Fitting a minibinder to a leucine-rich patch on an SRPBCC protein

A surface made mostly of leucine poses an awkward chemical problem. It offers plenty of hydrocarbon to hide from water, but few charges or hydrogen bonds to fix a partner in one orientation. Our target, an SRPBCC family protein from Levilactobacillus, presents such a site to a 79-residue minibinder. Nothing here is measured: all structures and effects on binding are computed predictions.

Target sequence: MTQTPLFQNTLTTSLSPAQIRARLLDLTDLPRWNPAITQVTPTSTGSHLTRQQPALNHSEDVTVTTTATQVQYHSVGEHLAYTLTFTLMATPTGTHLTEELTLANSAALTYLLRLLAPLTQAAFARNLQLLVAPLPTEANAGAAHD

Starting binder: MSDDEKKELREILKILARIAARHFEELSKGGDGDDIEERLKPKINYLLNFDDDDFEKIIKLLVSVIKSLIALYEILESQ

Backbone model:
Amino acid sequence: MTQTPLFQNTLTTSLSPAQIRARLLDLTDLPRWNPAITQVTPTSTGSHLTRQQPALNHSEDVTVTTTATQVQYHSVGEHLAYTLTFTLMATPTGTHLTEELTLANSAALTYLLRLLAPLTQAAFARNLQLLVAPLPTEANAGAAHD
Amino acid sequence: MSDDEKKELREILKILARIAARHFEELSKGGDGDDIEERLKPKINYLLNFDDDDFEKIIKLLVSVIKSLIALYEILESQ
Repeated sequence: MTQTPLFQNTLTTSLSPAQIRARLLDLTDLPRWNPAITQVTPTSTGSHLTRQQPALNHSEDVTVTTTATQVQYHSVGEHLAYTLTFTLMATPTGTHLTEELTLANSAALTYLLRLLAPLTQAAFARNLQLLVAPLPTEANAGAAHD
Repeated sequence: MSDDEKKELREILKILARIAARHFEELSKGGDGDDIEERLKPKINYLLNFDDDDFEKIIKLLVSVIKSLIALYEILESQ
């Protein structure tokens, strides 16, 4: 890693890596698990997001890249550019999920945001719990196949 | 620092002050008049309303507020 993350969160869940990946790749699912995001509009390269205020970005353009074990959101807005990296490692009973936030270069702003990092980290950790929460559609689909 | 850069820094500091104020309101919701809360109110009001260009002073005050909010958060998490 060439940049120091602002924070890292981890979580263990019974969802498979494929289930979590599917949720992360559906950007219209963002307001369900990230309540700071109020609107998502698909674009040709990703999505345009609107954030609840106050926030440094009023809106953002996000694109997504993936590897075998990672999903990355690359986001650019009025004042911040950042990457959220989700690492999905299979376990015998589900997934070990790691979330890291990395800022683009802005030395003065990065200093202030590092001071806020504990509060930001806590909010993102709560969002991860919502990300992996059971969905009624998945529960119904599983029951139907039994 | 150019006038455009000063305007941008002022805007960012005002947004950060509003973010800090929101965290303060959320953390104070069940509050019982903590000493930290009494000290934070006037600092937050100043940060929300400043109109000068002494950015070193504003940044120092914002740092102080952020550290106090983290301390309050840690106290509440320990309960």

The target's site combines a helical stretch, including L109, L112, L115, L116, P118 and L119, with loops carrying P54, A55, L56 and H79. The binder's helix 1 spans the loops and part of that stretch, while its helix 3 lies along the target from L115 to A122.

In each step, a script mutates the best design so far, called the reference. Residues belong to the binder unless identified as the target's.

Q: Is I15L predicted to bind worse than the reference?

A: Yes, worse. In helix 1, I15 rests against the target's A55 and L56. Leucine keeps the target's L56 but trades its A55 for its H79. The two side chains are the same size, so shape probably matters here.

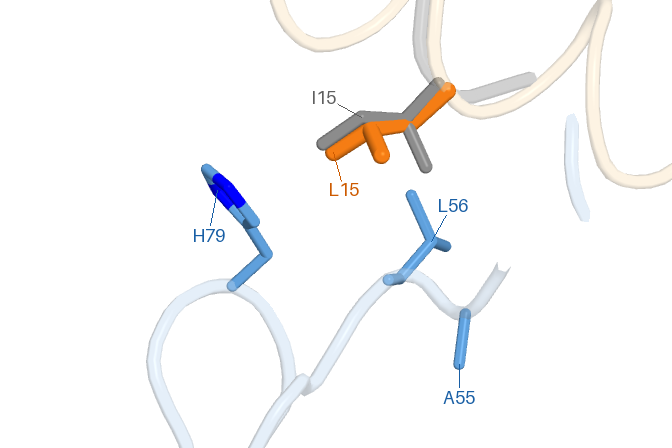
I15L beside target A55, L56 and H79, with the old side chain gray, the new one orange and target residues blue. Only one of the repeated predictions is pictured each time, with dashes for its possible hydrogen bonds; the text counts only contacts that most of the models share.

Q: Does Y73E bind more tightly in the model?

A: No, about as tightly, so the reference stays. Y73 in helix 3 covers the target's L119 and A122, whereas glutamate finds no lasting contact. A new hydrogen bond from R22 to the backbone of target Q53 may offset the loss.

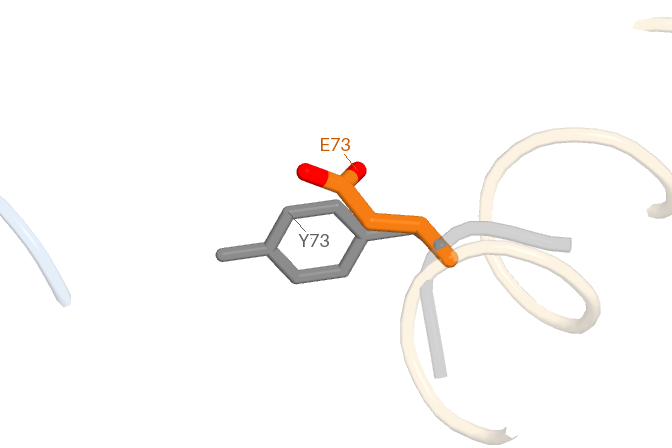
Y73E, with the old binder laid onto the new pose and no target residue close enough to draw.

Q: Is predicted binding better, worse or the same with L13M/I15V?

A: Worse. Both mutations lie in helix 1. Position 13 only grazes the target's L112 either way, while the shorter V15 keeps target L56 and loses target A55. Y73 also leaves the target's L119. Poorer loop coverage is a plausible cause, though neither mutation is isolated.

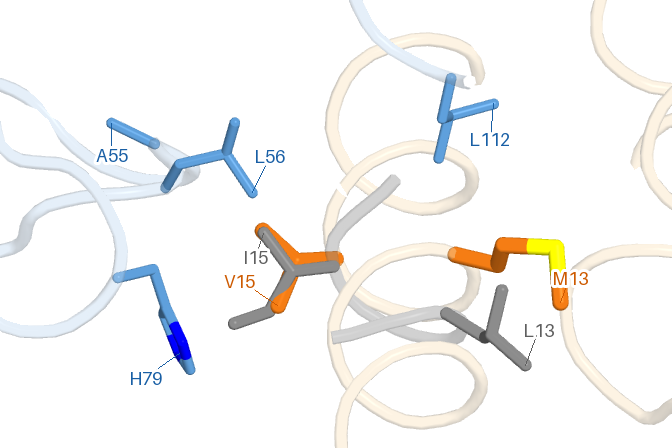
L13M/I15V with target A55, L56, H79 and L112.

Q: With V63S, would the binder be expected to hold on more firmly?

A: Yes, more firmly, and this variant becomes the reference. Serine sits against the target's L115, just as valine does at this helix 3 position. A smaller, polar side chain appears to suit the spot, but the contacts do not explain why.

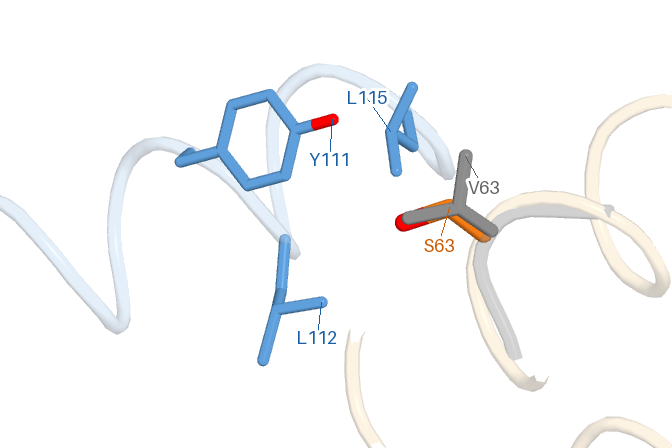
V63S with target Y111, L112 and L115.

Q: What does I66E do to the predicted strength of the complex?

A: It weakens it greatly. I66 in helix 3 nestles against the target's L115 and L116, and with glutamate the model finds no reliable binding arrangement. Burying a charge among leucines probably costs too much, since nothing replaces the water it sheds.

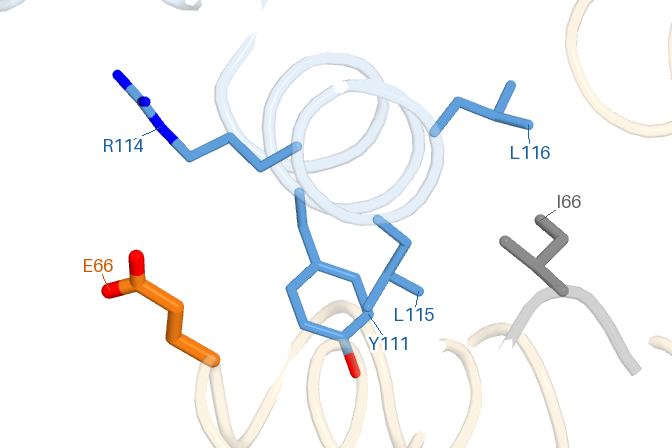
I66E laid onto the earlier design's pose, with target Y111, R114, L115 and L116.

Q: Verdict on I19M?

A: Detrimental, by prediction. In the reference, I19 of helix 1 touches the target's P54. Methionine also reaches target A55, and R22 hydrogen-bonds to the backbone of target Q53, but L16 loses target L112. The longer, flexible chain may favor the loop at the expense of packing elsewhere.

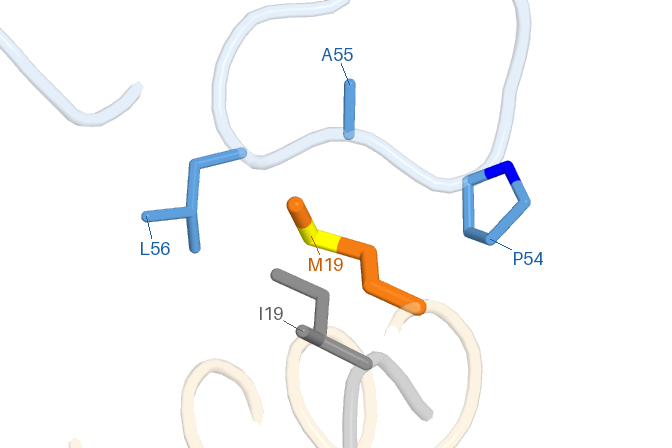
I19M with target P54, A55 and L56.

Q: Is L62R worse than the reference at binding in the model?

A: Yes, far worse. L62 in helix 3 has no consistent contact with the target, yet arginine leaves the binder's placement uncertain. The leucine may support the binder's own fold, or a charge may be unwelcome so near the target's L112.

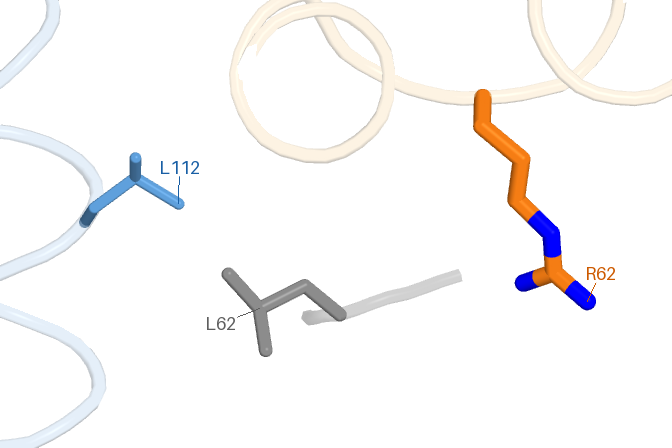
L62R laid onto the earlier design's pose, with target L112.

Q: Is L13P/I70P predicted to bind more tightly?

A: No, much less tightly. In helix 1, position 13 still meets the target's L112, which I12 now reaches too. In helix 3, position 70 keeps target P118 but loses target L119. Proline cannot donate a backbone hydrogen bond, so damage to either helix, or both, is a likely cause.

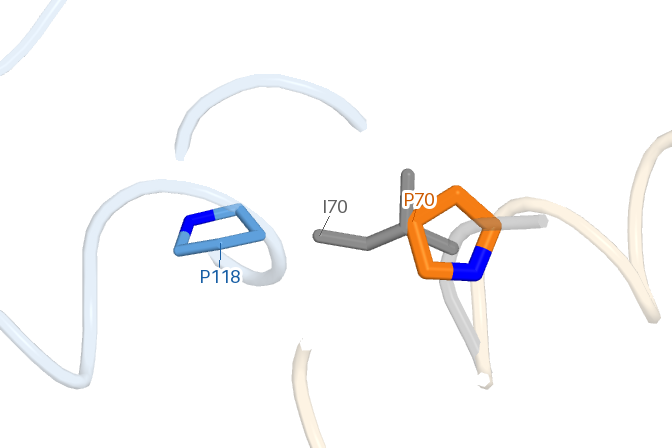
I70P beside target P118, with the old binder laid onto the new pose.

Q: Does E8L make computed binding better, worse or the same?

A: Much worse. E8 in helix 1 only brushes the target's H79, and the leucine variant has no dependable docking position. So faint a contact does not explain the loss, but extra hydrocarbon is evidently no automatic gain beside an oily site.

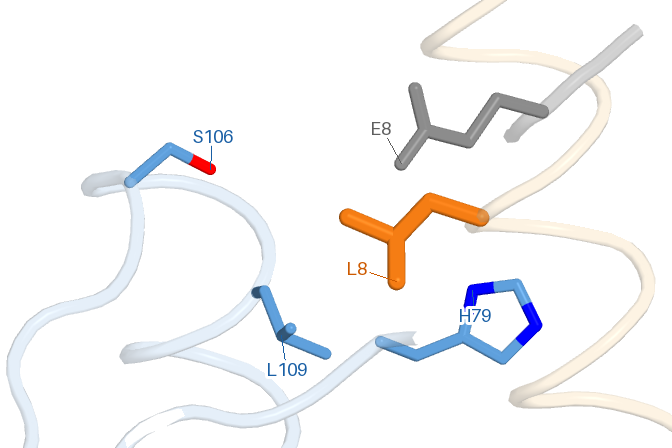
E8L laid onto the earlier design's pose, with target H79, S106 and L109.

Q: Would L16F/I66A give a firmer predicted hold?

A: No, a less firm one. L16 in helix 1 contacts the target's L56, L112 and L116, and phenylalanine adds target L113. Alanine at 66 gives up target L115 and L116 for target L119, while I12 loses target H79. Alanine may leave a hollow, though this step alone cannot assign blame.

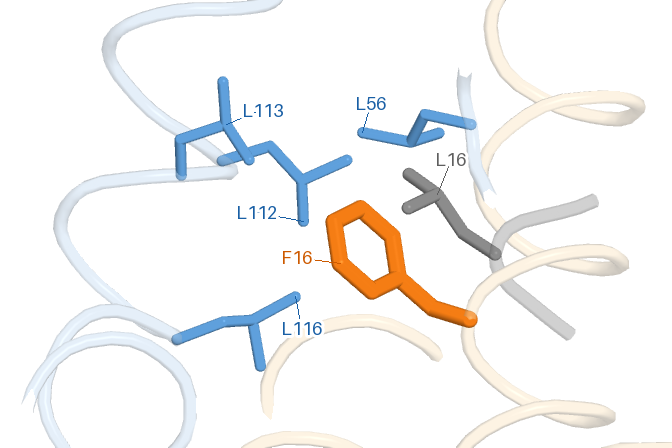
L16F with target L56, L112, L113 and L116.

Q: How does I12Y affect the modelled strength of the complex?

A: It weakens it sharply. Tyrosine touches the same target residues as this helix 1 isoleucine, H79 and L109, but neighboring E11 loses the target's H79. The bulky ring and its hydroxyl may fit poorly between the target's loop and helix.

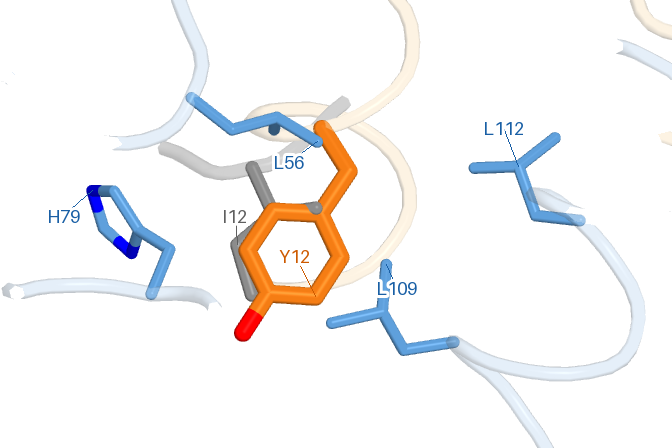
I12Y with target L56, H79, L109 and L112.

Q: Verdict on I15T/Y73N?

A: Detrimental in the model. Threonine retains isoleucine's contacts with the target's A55 and L56, but brings a hydroxyl to a nonpolar spot. Asparagine loses tyrosine's contact with target L119, and E11 parts from target H79. Either mutation could contribute.

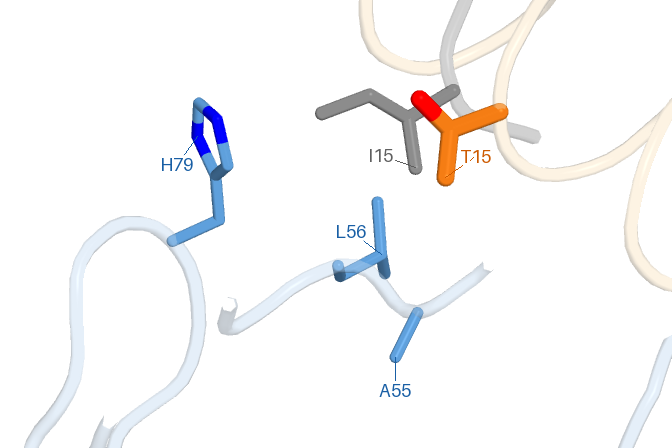
I15T with target A55, L56 and H79.

Q: Is L16F alone predicted to bind worse than the reference?

A: No, it is about equivalent, and is not kept. The ring adds the target's L109 and L113 to leucine's partners, while I59 gains target Y111 and L62 gains target L112. Broader contact need not bring a benefit. This also points to I66A as the likely liability in L16F/I66A.

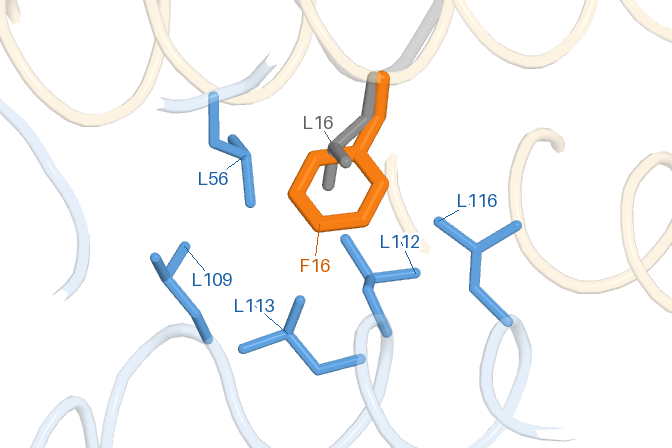
L16F with target L56, L109, L112, L113 and L116.

Q: Does E11D bind more tightly, as computed?

A: No, about as tightly, so E11 stays. This helix 1 glutamate leans on the target's H79, which the shorter aspartate hardly reaches. With the charge preserved, close packing here seems dispensable.

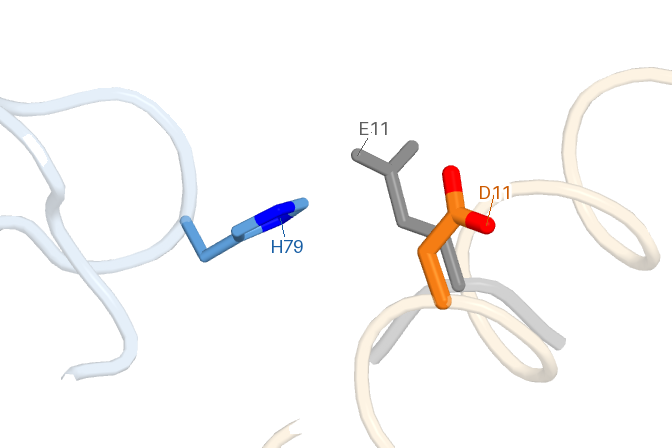
E11D with target H79.

Q: Is L62K better, worse or the same for predicted binding?

A: Far worse. Although L62 makes no stable target contact in the reference, the lysine variant cannot be placed with confidence. Arginine behaves alike, suggesting that this part of helix 3 does not tolerate a long, positively charged side chain.

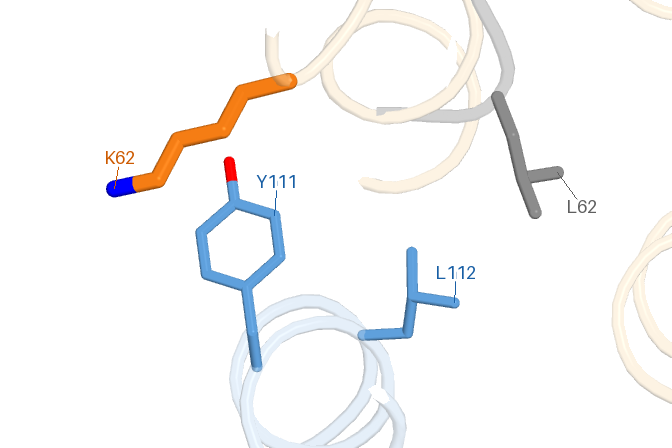
L62K laid onto the earlier design's pose, with target Y111 and L112.

Q: Would A21K/I70V hold the target more firmly in the model?

A: Yes, more firmly, and both mutations join V63S in the reference. Position 21 in helix 1 has no regular target contact before or after, and valine keeps isoleucine's partners, target P118 and L119. Elsewhere L62, K67 and Y73 gain the target's L112, L115 and A122, respectively. A smaller residue at 70 may let helix 3 settle closer, but neither mutation can be credited alone.

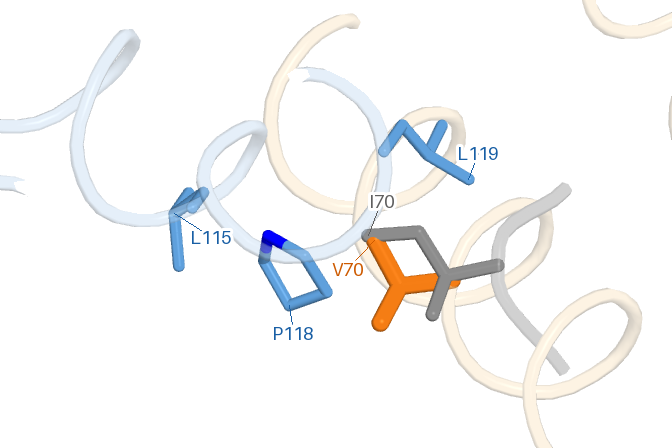
I70V with target L115, P118 and L119.

Q: What does I66L do to the computed strength of the complex?

A: It strengthens it, and the mutation is carried forward. Isoleucine meets the target's L115 and L116, while leucine meets its L112 and L115. Moving the branch farther from the backbone probably improves the fit, and leucine also tends to favor helices.

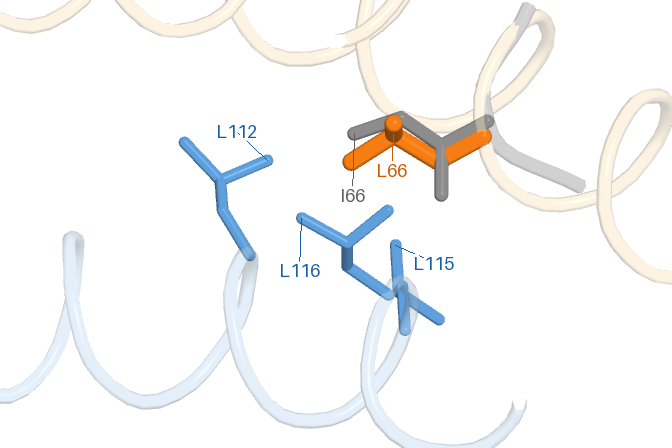
I66L with target L112, L115 and L116.

Q: Verdict on I59L?

A: Predicted to be detrimental. I59 in helix 3 just skims the target's L112, and leucine lies more fully against it. That contact does not explain the loss, but the swap that helps at 66 is clearly no general rule.

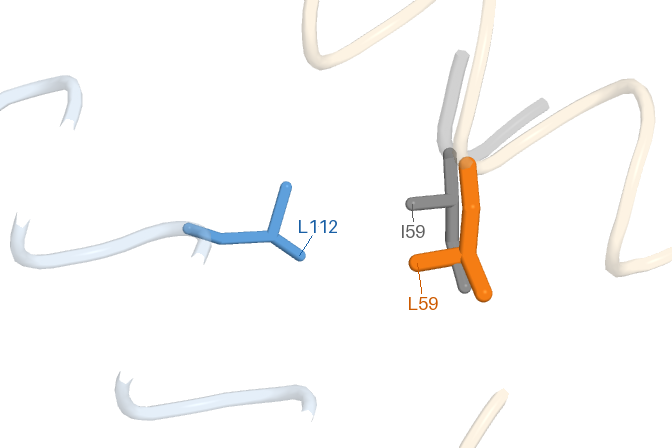
I59L with target L112.

Q: Is I59W/L61S expected to bind worse than the reference?

A: Yes, far worse. Tryptophan presses on the target's L112, which isoleucine only grazes, and position 61, also in helix 3, has no lasting target contact either way. E77 gains a salt bridge to target R126, while H23 loses target L119. The large ring may crowd the helices, or serine may destabilize the fold; this step cannot separate the two.

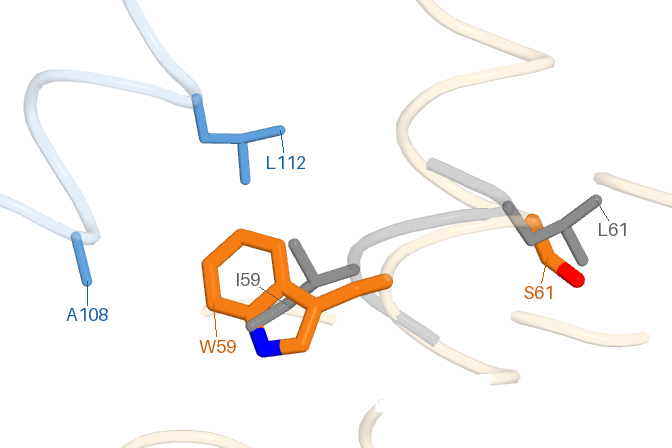
I59W/L61S with target A108 and L112.

The best design overall carries A21K/V63S/I66L/I70V. It is predicted to bind far better than the start, with a confidently modelled interface.

Final binder: MSDDEKKELREILKILARIAKRHFEELSKGGDGDDIEERLKPKINYLLNFDDDDFEKIIKLLSSVLKSLVALYEILESQ

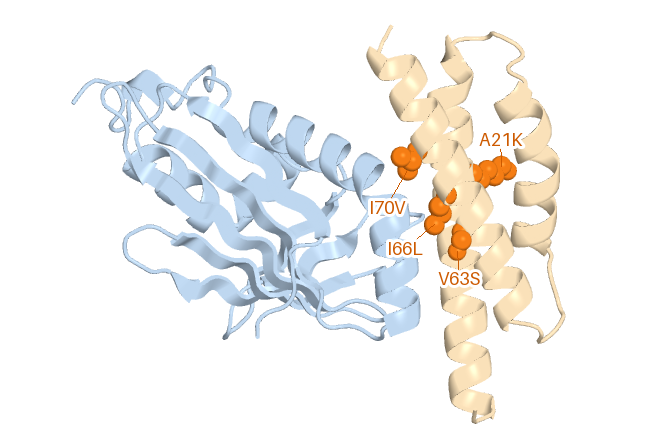
The final complex, with the target pale blue, the binder pale orange and side chains that differ from the start as orange spheres.

The predictions favor a binder that meets this target with well-fitted, medium-sized nonpolar side chains. On helix 1, that means isoleucine at 12, 15 and 19 against the target's loop residues H79, L56, A55 and P54, with leucine or phenylalanine at 16 bridging target L56 and L112. On helix 3, they favor leucine at 62 and 66 around target L112 and L115, a small serine at 63, and valine at 70 against target P118 and L119, the last tested only alongside K21. Position 11 tolerates aspartate, and position 73 tolerates glutamate.

They argue against positive charge at 62, glutamate and probably alanine at 66, tyrosine at 12, methionine at 19, leucine at 8, and prolines within the helices. Even isoleucine and leucine are not interchangeable: the model prefers leucine at 66, but isoleucine at 15 and 59.